Nanobody mutations against a bacterial antibiotic biosynthesis monooxygenase

The nanobody covers a mostly helical surface of this bacterial antibiotic biosynthesis monooxygenase, where nonpolar side chains lie among charged ones. The structures are computed, and every effect on binding comes from calculation rather than experiment.

Target sequence: MIKEIAQVEILPGQSADFLAAVNLAVAQVLATATGFVAFEVYKSVERENVFMFEIQWETLADHTIGFRESELFPKWRAIIGPYFASPPQVEHWGRAQPAAGAE

Starting nanobody: EVQLVESGGGLVQPGGSLRLSCAASGYTSGIAGIGWYRQAPGKGREFVAAIFSDGGTLYADSVKGRFTISRDNSKNTVYLQMNSLRAEDTAVYYCAAPLGEDDYPDYWGQGTQVTVSS

The two are predicted to dock like this:
Amino acid sequence: MIKEIAQVEILPGQSADFLAAVNLAVAQVLATATGFVAFEVYKSVERENVFMFEIQWETLADHTIGFRESELFPKWRAIIGPYFASPPQVEHWGRAQPAAGAE
Amino acid sequence: EVQLVESGGGLVQPGGSLRLSCAASGYTSGIAGIGWYRQAPGKGREFVAAIFSDGGTLYADSVKGRFTISRDNSKNTVYLQMNSLRAEDTAVYYCAAPLGEDDYPDYWGQGTQVTVSS
């Protein structure tokens, strides 16, 4: 299980339209990707027009190869990418400790 | 160098139709989809529709059943057929396309005005 954390800054005044586009893109594109587990979007408390995507993948390769090199990624970007004011900052996080009861 | 040029906007009565065009010129490998967005005065840019390189399409709920997006690959042009137009469709319509994985901001056209008024 890998979490993709993407910090996204968008153009001013676009938050409602951006979030509507995100919901559509998740439902129609991201959620169809092999290895996709879950999606959540958060709004920054400190900075206007800054959001964070939390995306859970089964493996790192499911995101970095499976999704990013597939025909799904251009679709994802075509829907939500035009809202971005700058390149998203993306990092991947794994568990620092084993989950309780997992091997 | 990619350029997107919108055309086909104008003044139309409620219930009328318009066909918008988004002509892409300049060549890069990797343009995989073109989307239409609209911006009414004092509002943000609302996603309208997209067409992808595999021929798939996607529509916002507000336009489903009234608008049809299509593409002519021989002309590198995407069309938005807008039927049953309403006053709330009044906006500047933009097309946009991603240029590549690290090219930001994405390429936008200058926009074409659509006004629906009696």
């Amino acid at each position: 299980m890998i979490k993709e954390i993407a910090q996204v800054e968008i153009l001013p005044g676009q938050s409602a339209d951006f979030l509507a586009a995100v919901n559509l893109a998740v439902a129609q594109v991201l959620a169809t990707a092999t290895g996709f587990v879950a999606f959540e979007v958060y709004k920054s408390v400190e900075r206007e027009n800054v959001f964070m995507f939390e995306i859970q993948w089964e493996t790192l390769a499911d995101h970095t190869i499976g999704f990013r090199e597939s025909e799904l990624f251009p679709k994802w970007r075509a829907i939500i990418g035009p809202y971005f004011a700058s390149p998203p900052q993306v990092e991947h996080w794994g568990r620092a400790q084993p989950a309780a009861g997992a091997e | 160098e990619v350029q997107l040029v919108e055309s086909g906007g104008g003044l139309v009565q409620p219930g009328g139709s318009l066909r918008l065009s988004c002509a892409a010129s300049g060549y890069t490998s990797g343009i995989a989809g073109i989307g239409w967005y609209r911006q009414a005065p004092g509002k943000g840019r609302e996603f309208v529709a997209a067409i992808f390189s595999d021929g798939g399409t996607l529509y916002a709920d507000s336009v489903k059943g009234r608008f049809t997006i299509s593409r002519d690959n021989s002309k590198n042009t995407v069309y938005l057929q807008m039927n049953s137009l309403r006053a709330e469709d009044t906006a500047v319509y933009y097309c946009a396309a991603p240029l590549g994985e690290d090219d930001y901001p994405d390429y936008w056209g200058q926009g074409t005005q659509v006004t629906v008024s009696s």

Residues are numbered sequentially along each chain, without an antibody numbering scheme. All mutations are in the nanobody. Each variant is compared with the parent sequence, the best design so far, and its mutations carry forward only if it is predicted to do better.

1. Would a variant with F to L at position 52 and Y to L at position 104 bind more weakly than the parent sequence, or more strongly? Prediction: Far more weakly. In the parent, CDR2's F52 rests against target K75, A78 and I79, and CDR3's Y104 against target R77, F84, P87 and P88. With both rings gone, the variant cannot be placed reliably, and neither mutation can be singled out.

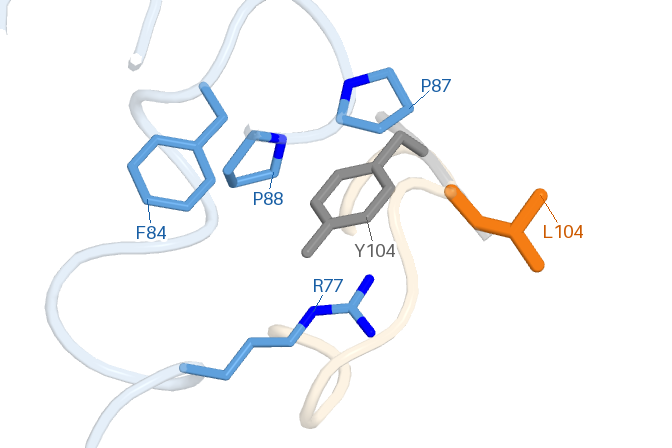
Y to L at position 104, overlaid on the earlier pose, with the old side chain gray, the new one orange and target R77, F84, P87 and P88 blue. These views use one predicted model apiece and draw its polar contacts as dashes; the text counts only contacts that most of the models share.

2. Does L to F at position 58 give tighter, looser or unchanged binding? Prediction: Tighter. This CDR2 residue keeps target Q28 and I79 and trades L24 for V29 and K75. The ring probably bridges the two helices better than leucine does. The variant becomes the parent sequence.

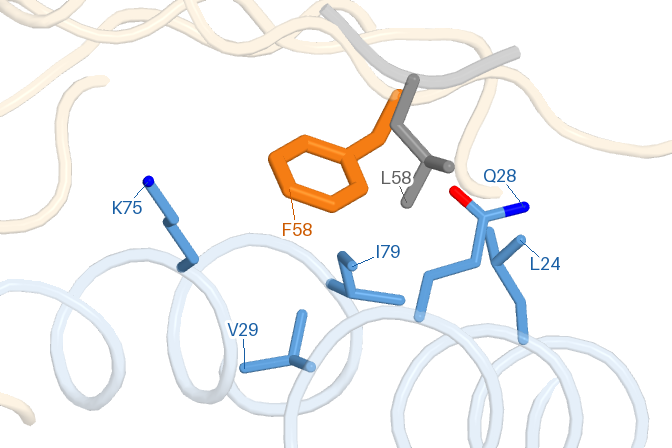
L to F at position 58, with target L24, Q28, V29, K75 and I79.

3. Is P to I at position 98, together with D to F at position 106, harmful or helpful? Prediction: Helpful. Both CDR3 residues only graze the target in the parent. Now I98 settles against target P74 and A78, and F106 against R77, A78 and P82, plausibly burying more nonpolar surface. Binder D102 also gains a salt bridge to target R68. The mutations carry forward together, their separate shares unknown.

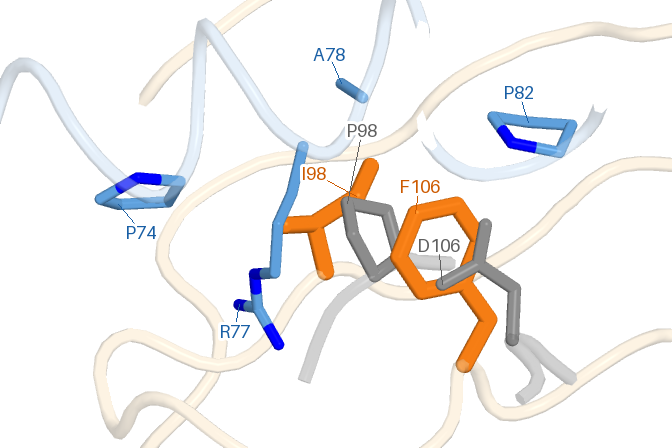
P to I at position 98 and D to F at position 106, with target P74, R77, A78 and P82.

4. Where does Y to E at position 59 land relative to the parent sequence? Prediction: On par. Either residue merely brushes target L24, so this edge of CDR2 seems to contribute little.

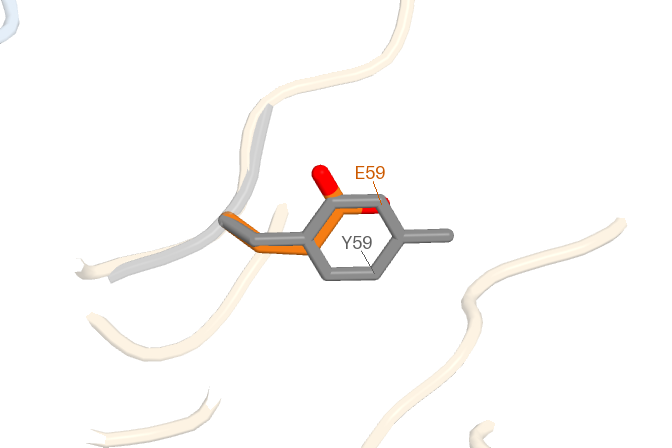
Y to E at position 59, with no target residue near enough to draw.

5. Would D to H at position 54 with F to L at position 58 weaken or strengthen binding? Prediction: Weaken it. In CDR2, H54 touches target E71 without aspartate's charge repulsion, but gives up the salt bridge to K75. L58 loses target V29 and undoes the gain of variant 2, which may be explanation enough.

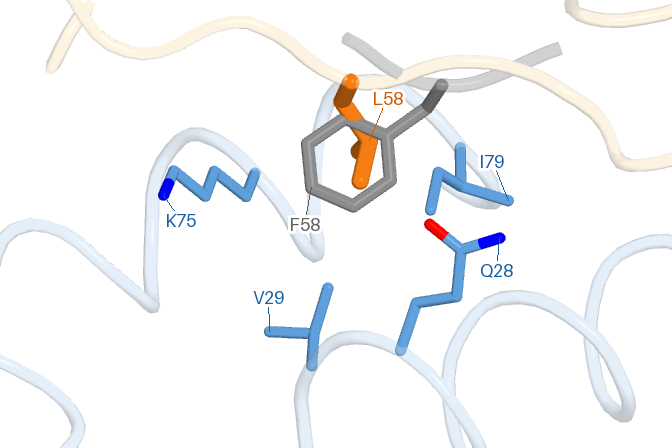
F to L at position 58, with target Q28, V29, K75 and I79.

6. What is the verdict on F to L at position 52 with Y to N at position 59: tighter, looser or the same? Prediction: Much looser. L52 keeps target P74 and K75 but no longer reaches A78, and binder D54 loses its salt bridge. N59 only skims target Q28, so the missing ring at 52 is the likelier cause.

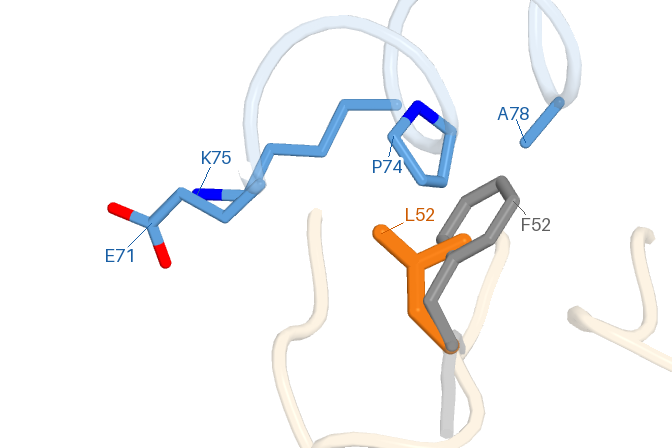
F to L at position 52, with the old binder overlaid on the new pose beside target E71, P74, K75 and A78.

7. Does F to W at position 52 with D to Q at position 102 harm or help? Prediction: It harms greatly. W52 touches the same target residues as phenylalanine, P74, K75 and A78, while Q102 loses the salt bridge to R68 and the contact with F73. Either that loss or tryptophan's bulk could be responsible.

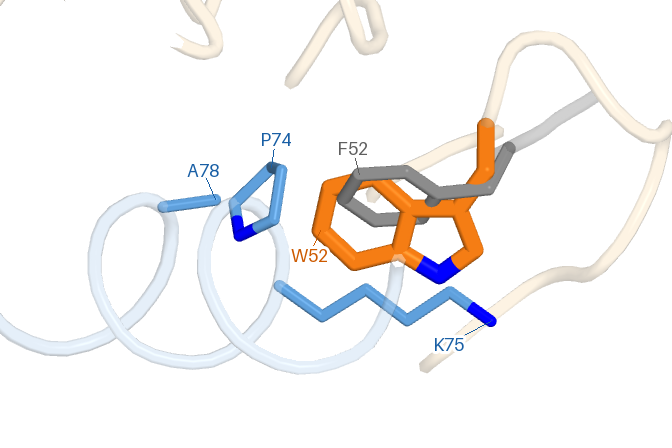
F to W at position 52, with target P74, K75 and A78.

8. Where does F to L at position 52 with I to T at position 98 stand against the parent sequence? Prediction: Far below it. No dependable binding arrangement emerges. Both parent residues cover target P74 and A78, so shrinking them together may leave that patch poorly filled.

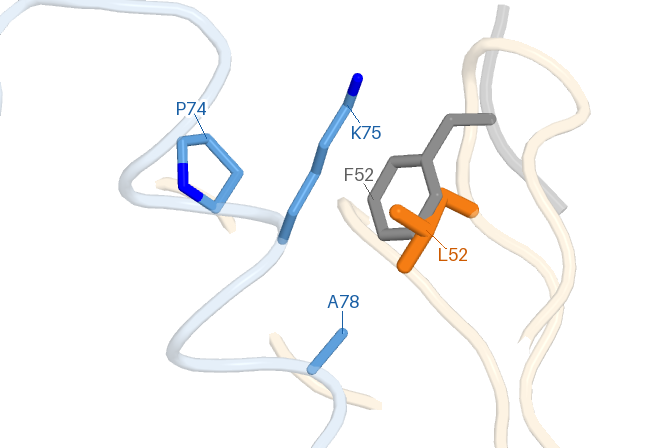
F to L at position 52, with target P74, K75 and A78.

9. Would F to W at position 58 with F to L at position 106 bind more weakly or more strongly? Prediction: Far more weakly, with the variant's placement uncertain. Tryptophan may crowd the site between target Q28 and I79, while leucine may cover less of R77, A78 and P82. The two effects cannot be separated.

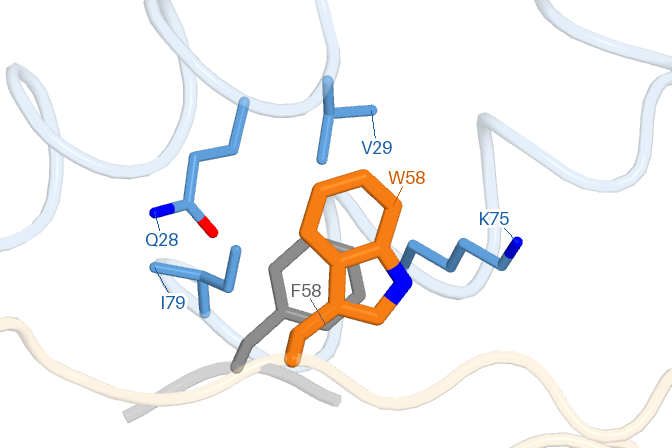
F to W at position 58, with target Q28, V29, K75 and I79.

10. Is binding tighter, looser or the same with L to I at position 99 and G to S at position 100? Prediction: About the same. In CDR3, residue 99 still hydrogen-bonds to target R77 through its backbone, which needs no particular side chain. Residue 100 only shifts a glancing contact from target P74 to R77.

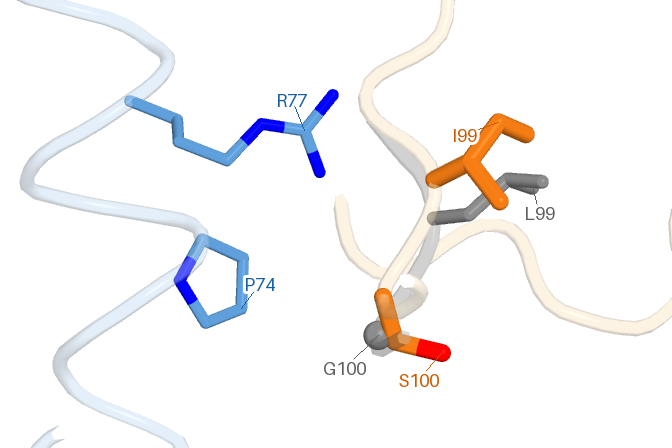
L to I at position 99 and G to S at position 100, with target P74 and R77.

11. Is F to D at position 58 harmful or helpful? Prediction: Very harmful. The ring's contacts with target Q28, V29, K75 and I79 give way to no reliable arrangement. Despite the nearby lysine, a short, charged side chain probably pays heavily for shedding water beside valine and isoleucine.

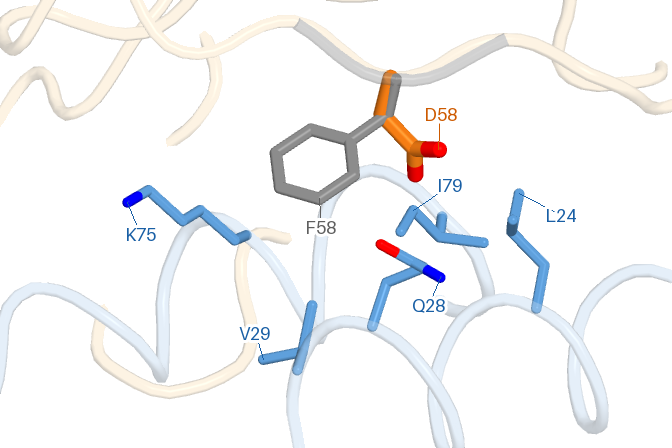
F to D at position 58, overlaid on the earlier pose beside target L24, Q28, V29, K75 and I79.

12. Where does F to R at position 58 with D to R at position 103 land? Prediction: Far below the parent sequence, and without a trustworthy placement. CDR3's D103 has no lasting target contact to lose, so suspicion falls on R58, which would bring positive charge to a largely nonpolar site beside target K75. An effect of R103 remains possible.

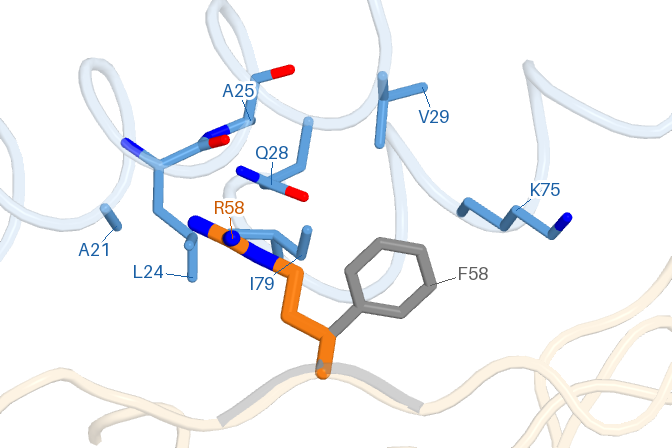
F to R at position 58, overlaid on the earlier pose beside target A21, L24, A25, Q28, V29, K75 and I79.

13. Would G to S at position 56 with L to P at position 99 bind more weakly or more strongly? Prediction: More strongly. In CDR2, S56 adds a hydrogen bond to target K75 where glycine has no steady contact. P99 loses the backbone bond to target R77 and only grazes P74 and R77, but may stiffen CDR3. Either could help, and both join the parent sequence.

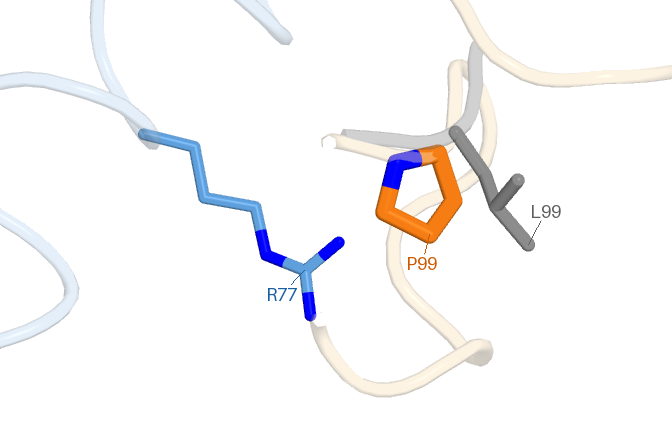
L to P at position 99, with target R77.

14. What is the verdict on Y to S at position 104: tighter, looser or the same? Prediction: Much the same. In this parent, residue 104 holds target R77 through its backbone, and serine does likewise, so the ring appears dispensable.

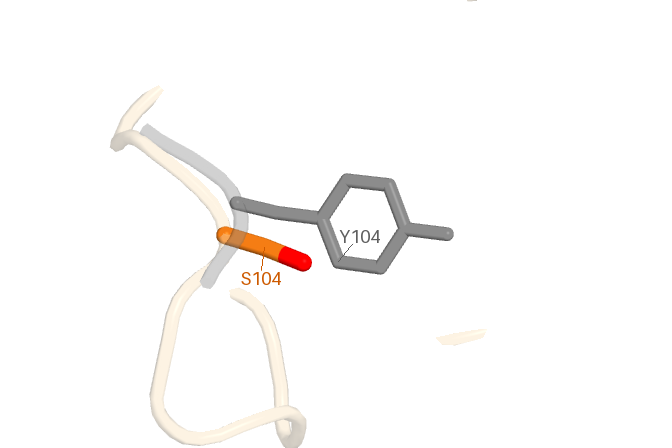
Y to S at position 104, with no target residue near enough to draw.

15. Does D to E at position 54 with F to Q at position 58 harm or help? Prediction: Neither, apparently. E54 keeps the salt bridge to target K75 and now touches the like-charged E71. Q58 loses target Q28 and V29 but retains K75 and I79, adding a hydrogen bond to the K75 backbone. That bond may compensate for the ring, though E54 could contribute.

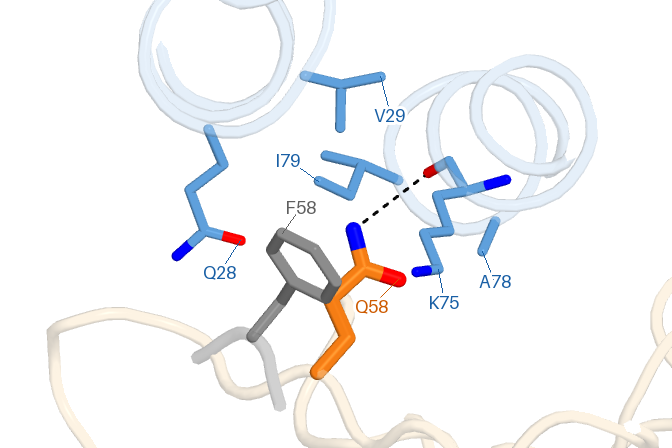
F to Q at position 58, with target Q28, V29, K75, A78 and I79.

16. Where does F to G at position 106 stand relative to the parent sequence? Prediction: Below it. Glycine gives up target R77, A78 and P82, and binder E101 and Y104 lose their backbone bonds to R77. A bulky side chain here probably both covers the target and braces CDR3.

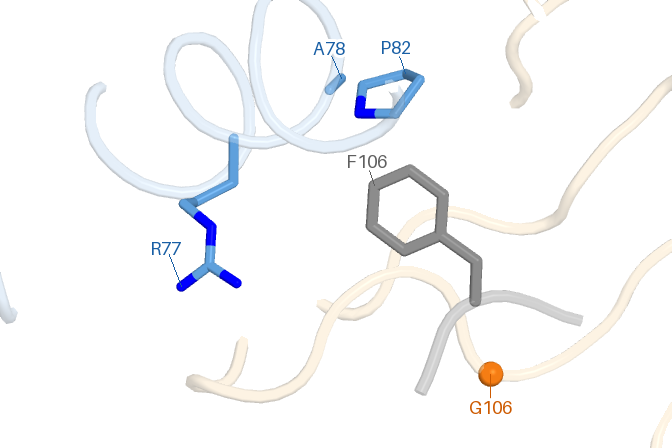
F to G at position 106, with target R77, A78 and P82.

17. Would D to Y at position 102 with F to I at position 106 weaken or strengthen binding? Prediction: Probably neither. Y102 keeps target F73 without the R68 salt bridge, and I106 keeps only target R77. The contacts alone do not explain why these losses are tolerated.

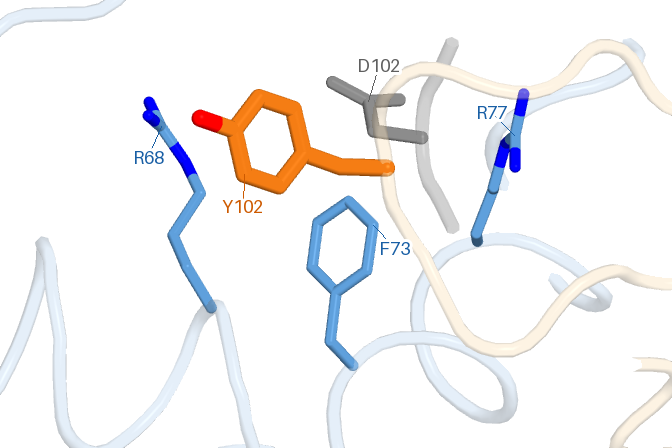
D to Y at position 102, with target R68, F73 and R77.

18. Does F to I at position 52 give tighter, looser or unchanged binding? Prediction: Much looser. Like leucine, isoleucine touches target P74 and K75 but misses A78. This mutation comes alone, which suggests that the site needs phenylalanine's flat shape and reach as well as its nonpolar character.

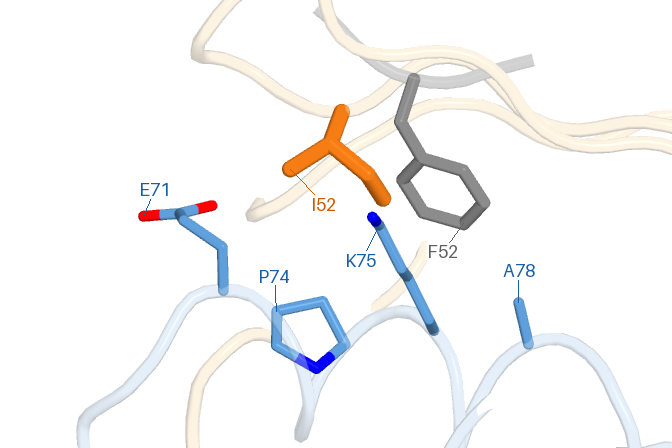
F to I at position 52, with target E71, P74, K75 and A78.

19. Is D to Q at position 102 harmful or helpful? Prediction: Neither, apparently. A hydrogen bond to target R68 replaces the salt bridge, and the F73 contact stays, so the charge seems optional. This points to W52 as the likelier problem in variant 7, although the parent differs.

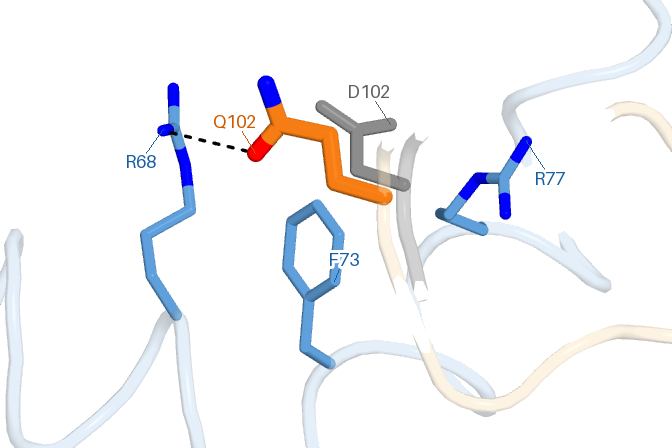
D to Q at position 102, with target R68, F73 and R77.

The best design overall is variant 13, which carries S56, F58, I98, P99 and F106. It is predicted to bind far better than the starting nanobody, and its interface is modelled with confidence.

Final sequence: EVQLVESGGGLVQPGGSLRLSCAASGYTSGIAGIGWYRQAPGKGREFVAAIFSDGSTFYADSVKGRFTISRDNSKNTVYLQMNSLRAEDTAVYYCAAIPGEDDYPFYWGQGTQVTVSS

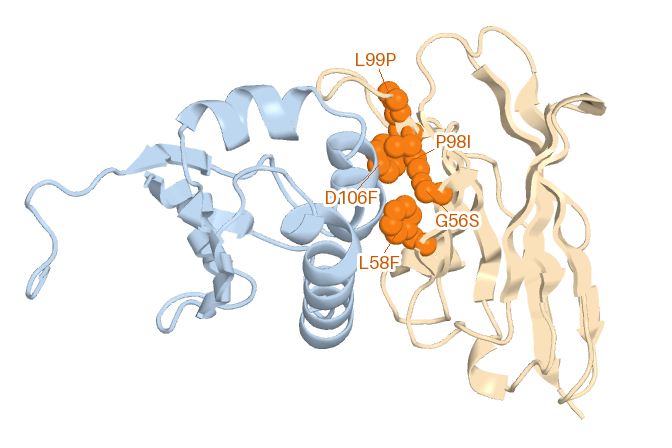
The whole final complex, with the target pale blue, the binder pale orange and side chains that differ from the start as orange spheres.

The predictions favor a binder that covers the target stretch from P74 to P82 with well-fitted nonpolar side chains. Binder position 52 looks strictest, since every variant lacking its phenylalanine fares far worse. Position 58 favors phenylalanine against target Q28, V29, K75 and I79, with glutamine tolerated alongside E54. Isoleucine at 98 and a bulky residue at 106 suit the patch around target A78. Framework Y37 and F47, never varied, also contact this stretch.

Around that core, the predictions favor polar partners for target K75 at binder positions 54 and 56, with S56 supported only together with P99, and CDR3 backbone bonds to target R77. Binder positions 59, 100, 102 and 104 appear more forgiving. The choices to avoid are replacing F52, putting a charge or possibly tryptophan at 58, and removing the side chain at 106.